The target was the PTS glucose transporter subunit IIA from Micrococcales, possibly represented here by a single domain.

Target sequence: MMIFSPLSGERAPLSSIDDVAFSQKLLGDGVGVRPAGSIITAPVDGHVVMTFPTKHAIGLKSDAGVEILIHVGLDTVGMAGDGFDLLVETGQRVSVGDPLLTFDRDKIVAAQCDLVTVMIITNTDEFSEIKQIGTSWLEAGDPVLEAVAK

Starting minibinder: MEFLRKAVERLKRADFSSKNIRKGIGSLDVFFQVAVLKGEMSEEDAEKFRELMRRFREEVEKYREEAEDEEDYEEHREEIEEILEEMEEILNR

A model of the two together, with the target as the first chain:
């Protein structure tokens, strides 16, 4: 089951992410992306499971049953939605490449937050392996993870 | 839910004036997001917990920036501790 990069930028291993929830894979396996842009796109065909009032994260479920959290920046809940715009609603059907949210890079930096976007598979334990796909530079819509069936 | 409960427990013991408190708040939010995404909380409990997190962030900022004497510190600290107890009650149902 292929998962596609939600934005362009430099791959960041989870172990390099300055948040123990991500860096120790406590909530699942995945990847970080240090963004070259400011638009998050759908990594799978599926639907939006949830959005948040603070607009910095989005939950998805693929047609194949992969559960995904995309979290923009670190500690960005404290920005209380300032600098983020959701382009989709809970329940909305999406396809790979569809725009999901935008973020203001300058506002995140001004808030002294790390820009890295983290994407994790929250049901990692349902798969035998989460493989890293591709190279150190990622383009939005390119394969980035493979959830290998048991 | 286990990581979310542990995160609340750690915050109950935290130094609210520390720079590290903002990291603790960030991790708490991530654990909460995943708990909700996985259906581990009712919609009603999730809404209550989210409001408690908002109040927690607000009171921590007041504790760090607005307190002028020991009485002010104690008032904010007591409010913070009450919020954390309410979070724990939701999580331990």
């Amino acid at each position: 089951m292929m998962i596609f990069s939600p934005l362009s930028g430099e791959r960041a291993p989870l172990s390099s992410i300055d948040d123990v929830a991500f860096s120790q894979k406590l909530l699942g396996d995945g990847v970080g992306v240090r963004p070259a842009g400011s638009i998050i796109t759908a990594p799978v065909d599926g639907h939006v499971v949830m959005t948040f009032p603070t607009k910095h994260a989005i939950g998805l479920k693929s047609d194949a049953g992969v559960e995904i959290l995309i979290h923009v920046g670190l500690d960005t809940v404290g920005m209380a939605g300032d600098g983020f715009d959701l382009l989709v609603e809970t329940g909305q059907r999406v396809s790979v490449g569809d725009p999901l949210l935008t973020f203001d890079r300058d506002k995140i930096v001004a808030a002294q937050c790390d820009l890295v976007t983290v994407m994790i598979i929250t049901n990692t334990d349902e798969f035998s392996e989460i493989k890293q796909i591709g190279t150190s530079w990622l383009e939005a819509g390119d394969p980035v993870l493979e959830a290998v069936a048991k | 839910m286990e990581f979310l409960r542990k995160a609340v427990e750690r915050l109950k013991r935290a130094d609210f004036s520390s720079k590290n408190i903002r990291k603790g708040i960030g991790s708490l939010d991530v654990f909460f997001q995943v708990a909700v995404l996985k259906g581990e909380m009712s919609e009603e409990d999730a809404e209550k917990f989210r409001e408690l997190m908002r109040r927690f962030r607000e009171e921590v900022e007041k504790y760090r920036e607005e307190a002028e004497d020991e009485e002010d510190y104690e008032e904010h600290r007591e409010e913070i501790e009450e919020i954390l107890e309410e979070m724990e009650e939701i999580l331990n149902r």

Every structure and binding effect that follows was predicted by computer, and none was measured in a laboratory.

## Variant 1: G26A and R57N

We begin with a pair of mutations. G26, on the binder's second helix, grazed target D19 and D75, while R57, on its third, packed against target V77. With G26A and R57N, the variant scored far below the starting design, which remained the incumbent, our best so far.

A26 now pressed on target D75, N57 had no steady partner, and binder S27 lost its hydrogen bond to target D19. The added methyl may have crowded the helix, or asparagine may have been too short, but the pair could not tell us which.

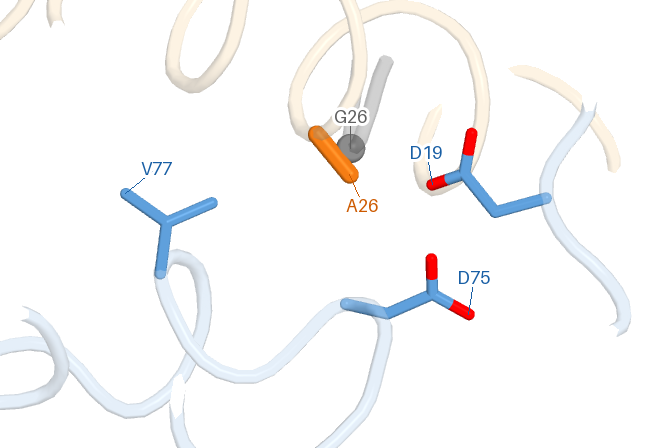
G26A beside target D19, D75 and V77, with the old side chain gray, the new one orange and target residues blue. Each close-up shows one of several predicted models, with close polar atoms joined by dashes; some don't hold up in repeat predictions, and the text doesn't count them.

## Variant 2: R57K

R57K alone exchanged the arginine lying against target V77 for another long, positive side chain. The variant was less likely to bind, by the model, and was dropped.

The lysine settled against target G78 instead. Since the charge was preserved, charge alone was apparently not what this position needed.

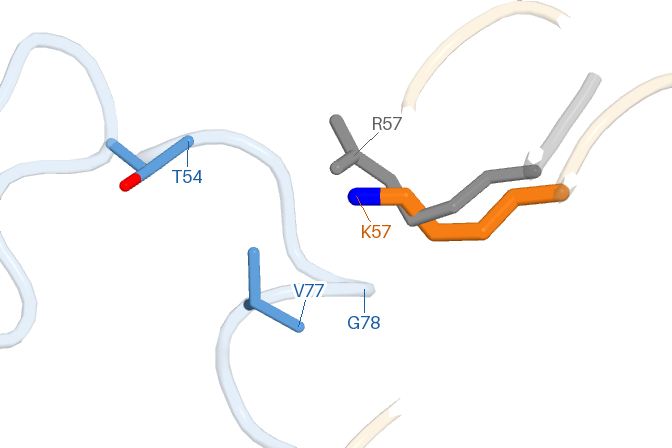
R57K near target T54, V77 and G78.

## Variant 3: S27T and Q33I

On the binder's second helix, S27 hydrogen-bonded to target D19, and Q33 lay against target F52 and L69 while hydrogen-bonding to H56. With S27T and Q33I the modelled interface improved, and this became the incumbent.

Threonine kept a hydroxyl, and with it the bond to D19. Isoleucine gave up the H56 bond but still packed on F52 and L69. Such greasy neighbors plausibly suited a hydrocarbon better than an amide, which is costly to strip of water, though neither mutation was tested alone.

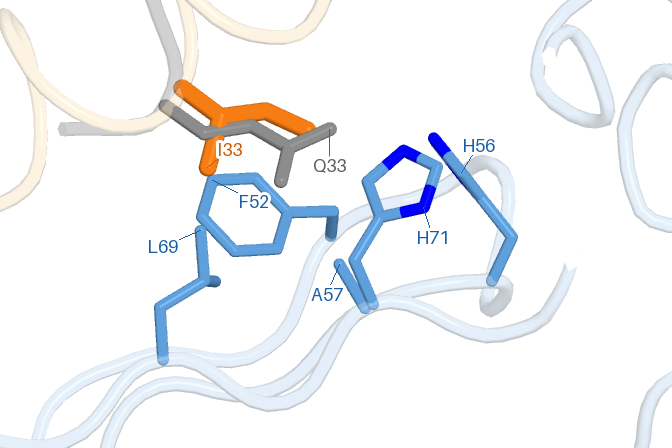
Q33I among target F52, H56, A57, L69 and H71.

## Variant 4: R57Y

In the new incumbent, binder R57 only brushed target T54, V77 and G78. R57Y was predicted to diminish binding sharply, so the arginine stayed.

The tyrosine did pack on V77. Elsewhere, binder D29 gained a hydrogen bond to target H71, and binder V30 traded target A21 for L27. That rearrangement suggests the rigid ring was accommodated at some cost to the neighboring helix.

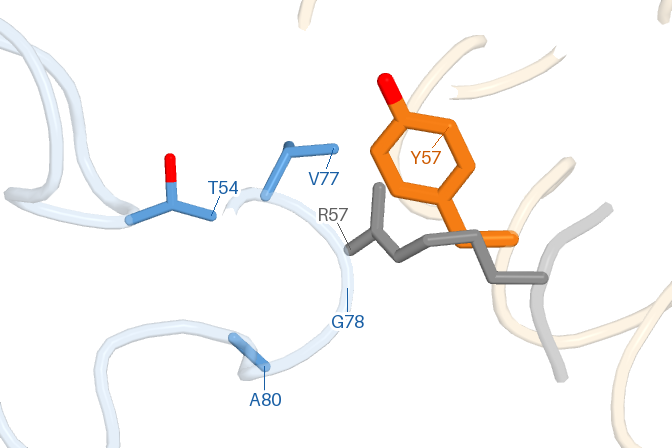
R57Y with target T54, V77, G78 and A80.

## Variant 5: R57I

R57I put a branched hydrocarbon in place of the same loosely engaged arginine. It scored about level with the incumbent and was not kept.

Isoleucine packed on target V77 and G78 without the rearrangements seen with tyrosine. This edge of the site evidently could do without a positive charge, although closer packing brought no clear gain.

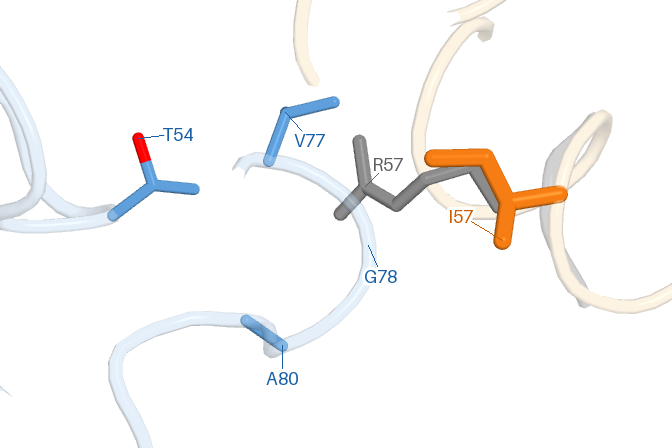
R57I next to target T54, V77, G78 and A80.

## Variant 6: K23T and I33V

Binder K23, on the second helix, formed salt bridges with target D18 and D75, and also packed on D18 and hydrogen-bonded to its backbone. Binder I33 rested on target F52 and L69. After K23T and I33V, the modelled interface deteriorated badly, and the incumbent stood.

Short, neutral threonine hardly reached target D18 and D19, while valine retained isoleucine's partners. The lost salt bridges were the obvious suspect, but valine's smaller volume may also have mattered.

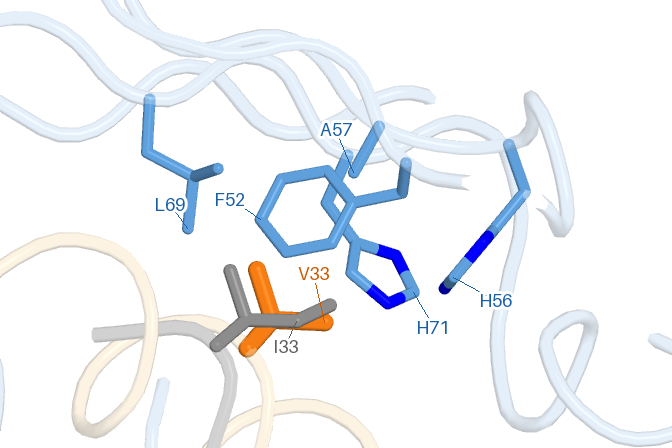
I33V facing target F52, H56, A57, L69 and H71.

## Variant 7: R22S and I33V

Here I33V, at the contact with target F52 and L69, came with R22S, which removed a binder arginine hydrogen-bonded to the backbone of target A111. The pair scored far below the incumbent and was discarded.

Serine merely skimmed target D75, and binder K23 lost its salt bridge to that residue. Valine kept F52 and L69 and added target A57. Weakened polar anchoring could explain the drop, though again we could not clear the valine.

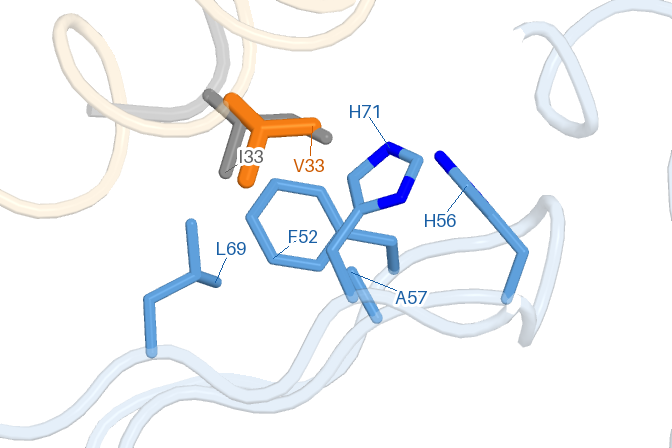
I33V with target F52, H56, A57, L69 and H71 around it.

## Variant 8: K23R

K23R changed the binder lysine that bridged target D18 and D75. Predicted binding was essentially unchanged, and lysine was retained.

Arginine reproduced both salt bridges and the backbone hydrogen bond to D18, and added packing on target D19 and D75. A long side chain with a positive tip seemed to be what this acidic patch required, and either residue supplied it.

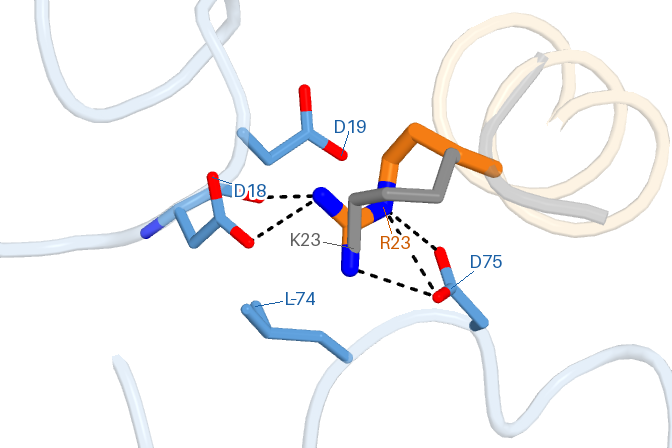
K23R beside target D18, D19, L74 and D75.

## Variant 9: R22N, T27R, V36I and R57W

Binder R22 bonded to the backbone of target A111, T27 bonded to target D19, V36 packed on target M50, and R57 lay loosely near target V77. R22N, T27R, V36I and R57W together made the design much less likely to bind, by the model, and none was kept.

The binder shifted its pose. R27 formed a salt bridge with D19, I36 stayed on M50, and W57 packed on target T54 and V77. However, N22 lost the A111 bond, binder K23 lost its salt bridge to target D18, and binder D29 its bond to target H56. Bulkier side chains may have pushed the binder off its established anchors.

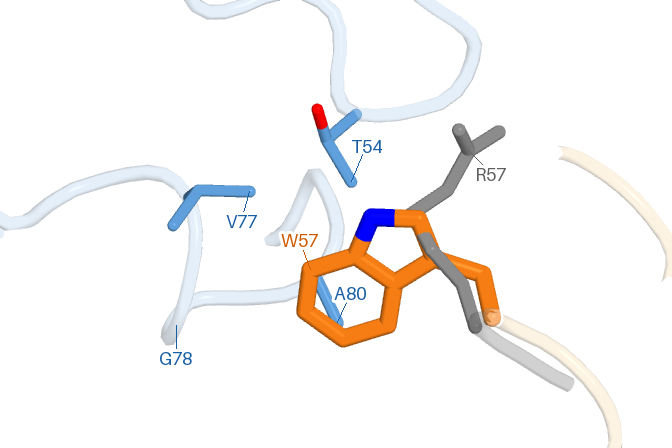
R57W near target T54, V77, G78 and A80, with the old binder laid onto the new pose.

## Variant 10: F3L and R50Q

F3, on the binder's first helix, touched target L26, and R50, on the third, touched target P53. With F3L and R50Q the modelled interface neither improved nor deteriorated appreciably, so the incumbent carried on.

Each replacement kept its predecessor's partner. These contacts probably depended on simple side-chain packing more than on an aromatic ring or a charge.

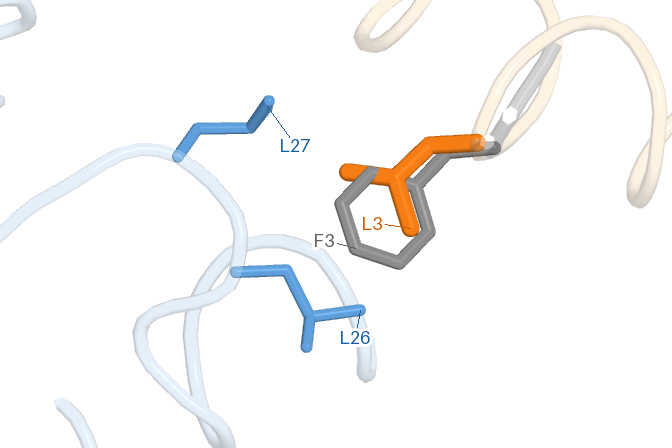
F3L next to target L26 and L27.

## Variant 11: L37M

L37, on the binder's second helix, packed against target V49, M50, G59 and L69. L37M was predicted to boost binding, and the variant took over as incumbent.

Methionine's steady partners were just G59 and L69, so broader contact did not explain the gain. Its unbranched, flexible chain may have fitted better over the strand surface, where glycine's lack of a side chain leaves room.

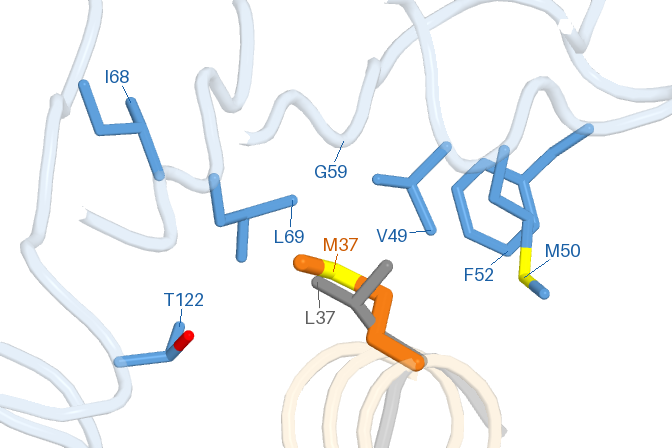
L37M among target V49, M50, F52, G59, I68, L69 and T122.

## Variant 12: K23F and I33V

K23F replaced the binder lysine held between target D18 and D75, and I33V shortened the side chain on target F52 and L69. The modelled interface deteriorated severely, and both were rejected.

Phenylalanine packed on D18 but could form neither the salt bridges nor the backbone bond, while valine kept its partners. Binder R22 also lost target A111, and binder V34 lost target T122, despite new bonds from binder D29 to target H71 and V77. Bulk seemed a poor substitute for charge, although I33V again clouded the reading.

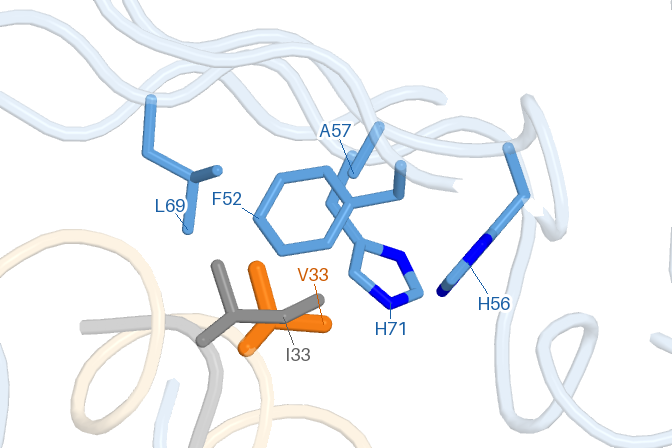
I33V shown with target F52, H56, A57, L69 and H71.

## Variant 13: R22W and D29R

Binder R22 reached the backbone of target A111, while binder D29 hydrogen-bonded to target H56 and packed on V77. The combination of R22W and D29R scored far below the incumbent and went no further.

The model could not place this binder with confidence, so we had no new contacts to read. Swapping a small acid for a long base beside histidine could have been disruptive, as could the bulky tryptophan.

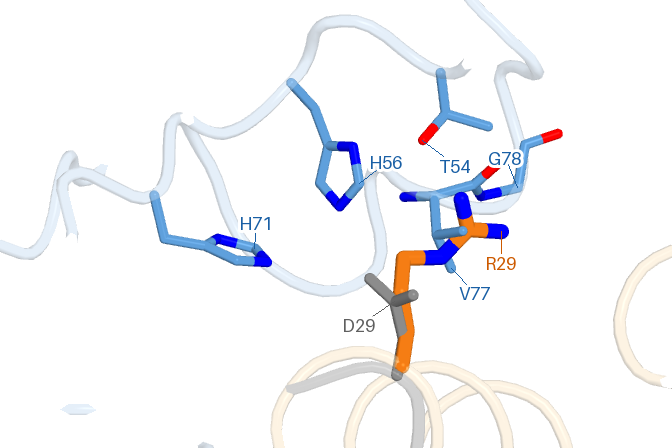
D29R near target T54, H56, H71, V77 and G78, with the variant laid onto the earlier design's pose.

## Variant 14: F3H, S18P, R57V and Y73K

Binder F3 packed on target L26, and R57 skirted target V77, G78 and A80. S18, in a binder loop, and Y73, on the fourth helix, had no lasting contact. F3H, S18P, R57V and Y73K left predicted binding about where it was, and were not adopted.

Histidine kept L26, and the other replacements had no steady partners. Binder R22 exchanged its bond to target A111 for packing on D75, which suggests that bond was dispensable in this setting.

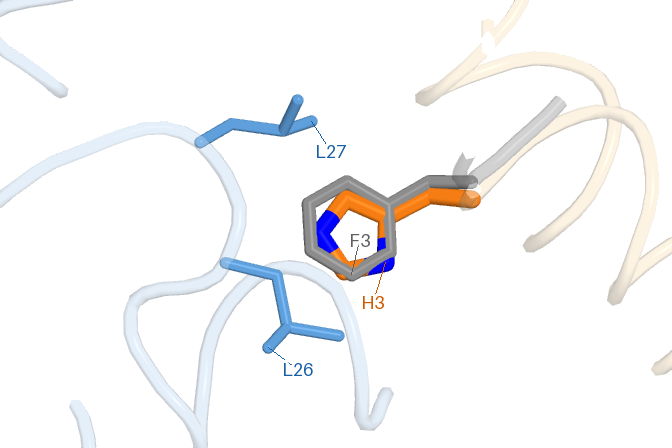
F3H beside target L26 and L27.

## Variant 15: F3H

Next came F3H alone, at the binder's contact with target L26. It scored on a par with the incumbent, which stayed in place.

Histidine packed on L26, as phenylalanine and leucine had. Accepting a more polar ring fitted the picture of an undemanding, probably partly exposed position.

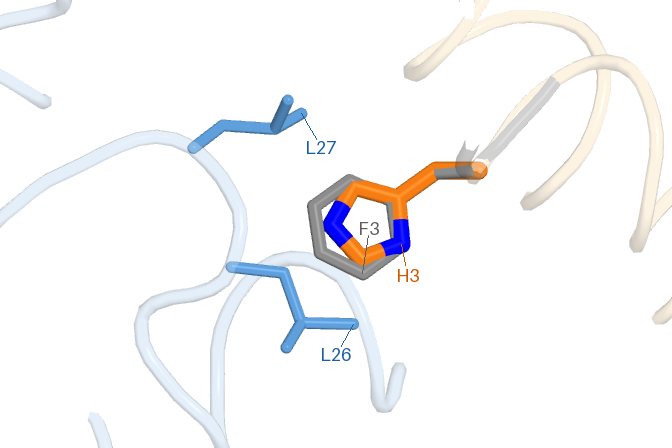
F3H with target L26 and L27.

## Variant 16: F3Q, R22K, G26A and V36I

Binder F3 touched target L26, R22 bonded to target A111, G26 grazed target D19, D75 and V77, and V36 lay on target M50. Together, F3Q, R22K, G26A and V36I were predicted to diminish binding, and were set aside.

Q3 kept L26 and I36 added target F52, but K22 lost A111. A26 pressed on D75, while binder K23 lost its packing on target D18 and D75 and its backbone bond to D18. Both alanine variants thus lost a nearby hydrogen bond, hinting at crowding without proving it.

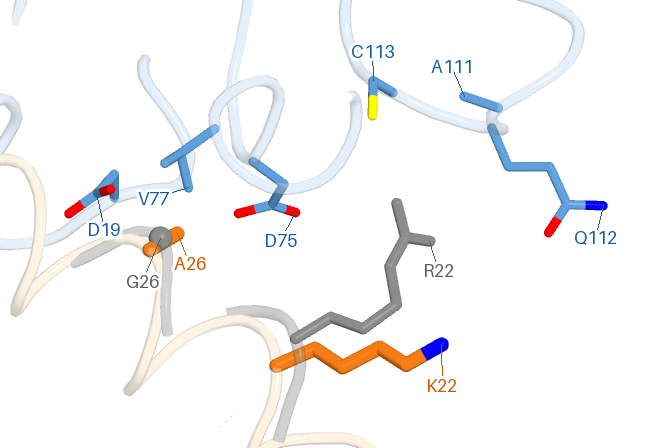
R22K and G26A near target D19, D75, V77, A111, Q112 and C113.

## Variant 17: R50H, R54M, R57V and E68R

On the binder's third helix, R50 packed on target P53, R54 had no steady partner, and R57 lightly touched target V77, G78 and A80. Binder loop residue E68 made no stable contact. With R50H, R54M, R57V and E68R, the design was more likely to bind, by the model, and became the incumbent.

H50 packed on target P53 and T54, M54 on target T54 and A80, and V57 on target G78, while R68 stayed uninvolved. Replacing arginines with less polar residues plausibly let the helix settle against these uncharged loops. No single mutation could claim the credit, and R57V had already appeared in a variant that gained nothing.

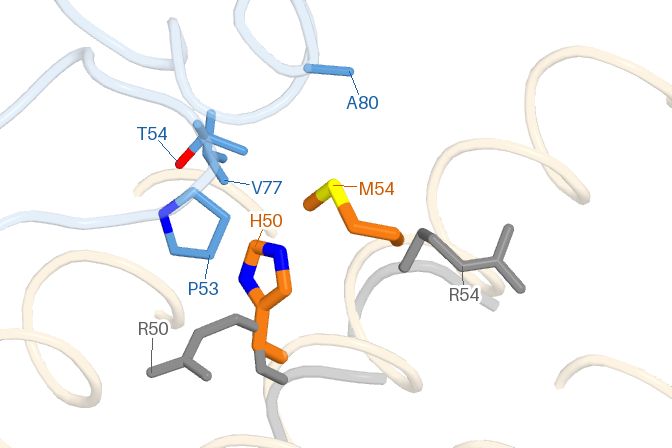
R50H and R54M beside target P53, T54, V77 and A80.

## What this target wants

That last variant was the best overall, scoring far above the start with a confidently predicted interface. It carried S27T, Q33I, L37M, R50H, R54M, R57V and E68R.

Final minibinder: MEFLRKAVERLKRADFSSKNIRKGIGTLDVFFIVAVMKGEMSEEDAEKFHELMMRFVEEVEKYREEARDEEDYEEHREEIEEILEEMEEILNR

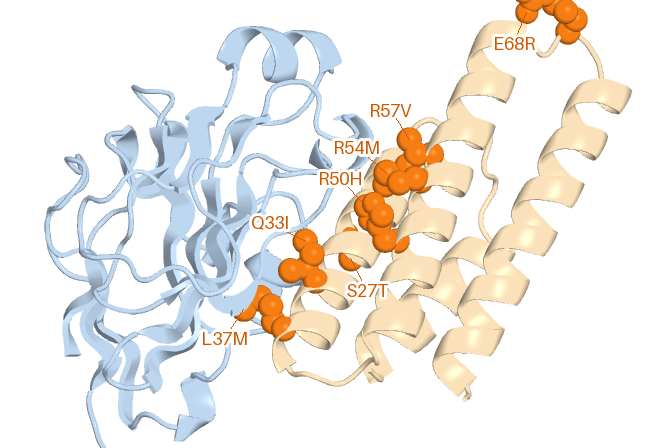
The final complex, with the target pale blue, the binder pale orange and side chains that differ from the start as orange spheres.

The predictions favored a hydrophobic face on the binder's second helix, with I33 on target F52 and L69, and flexible M37 on target M50, G59 and L69. Binder V30, F31, V34 and V36 extended that face over target A21, F22, L26, L27, M50 and T122, although their individual importance was not isolated.

Around it, they favored lysine or arginine at binder position 23 for target D18 and D75, a small hydroxyl at 27 for target D19, and aspartate at 29 for target H56. Binder K38, never varied, paired with target E67 and bonded to the backbone of T122. On the third helix, the preferred combination was histidine at 50, methionine at 54 and valine at 57, while binder position 3 accepted several side chains against target L26.

The clearest things to avoid, by the model, were tyrosine and, less severely, lysine at binder position 57. Removing the charge at 23, reversing it at 29, adding a side chain at 26, shortening I33 and replacing R22 also looked risky, but each was seen only alongside other mutations.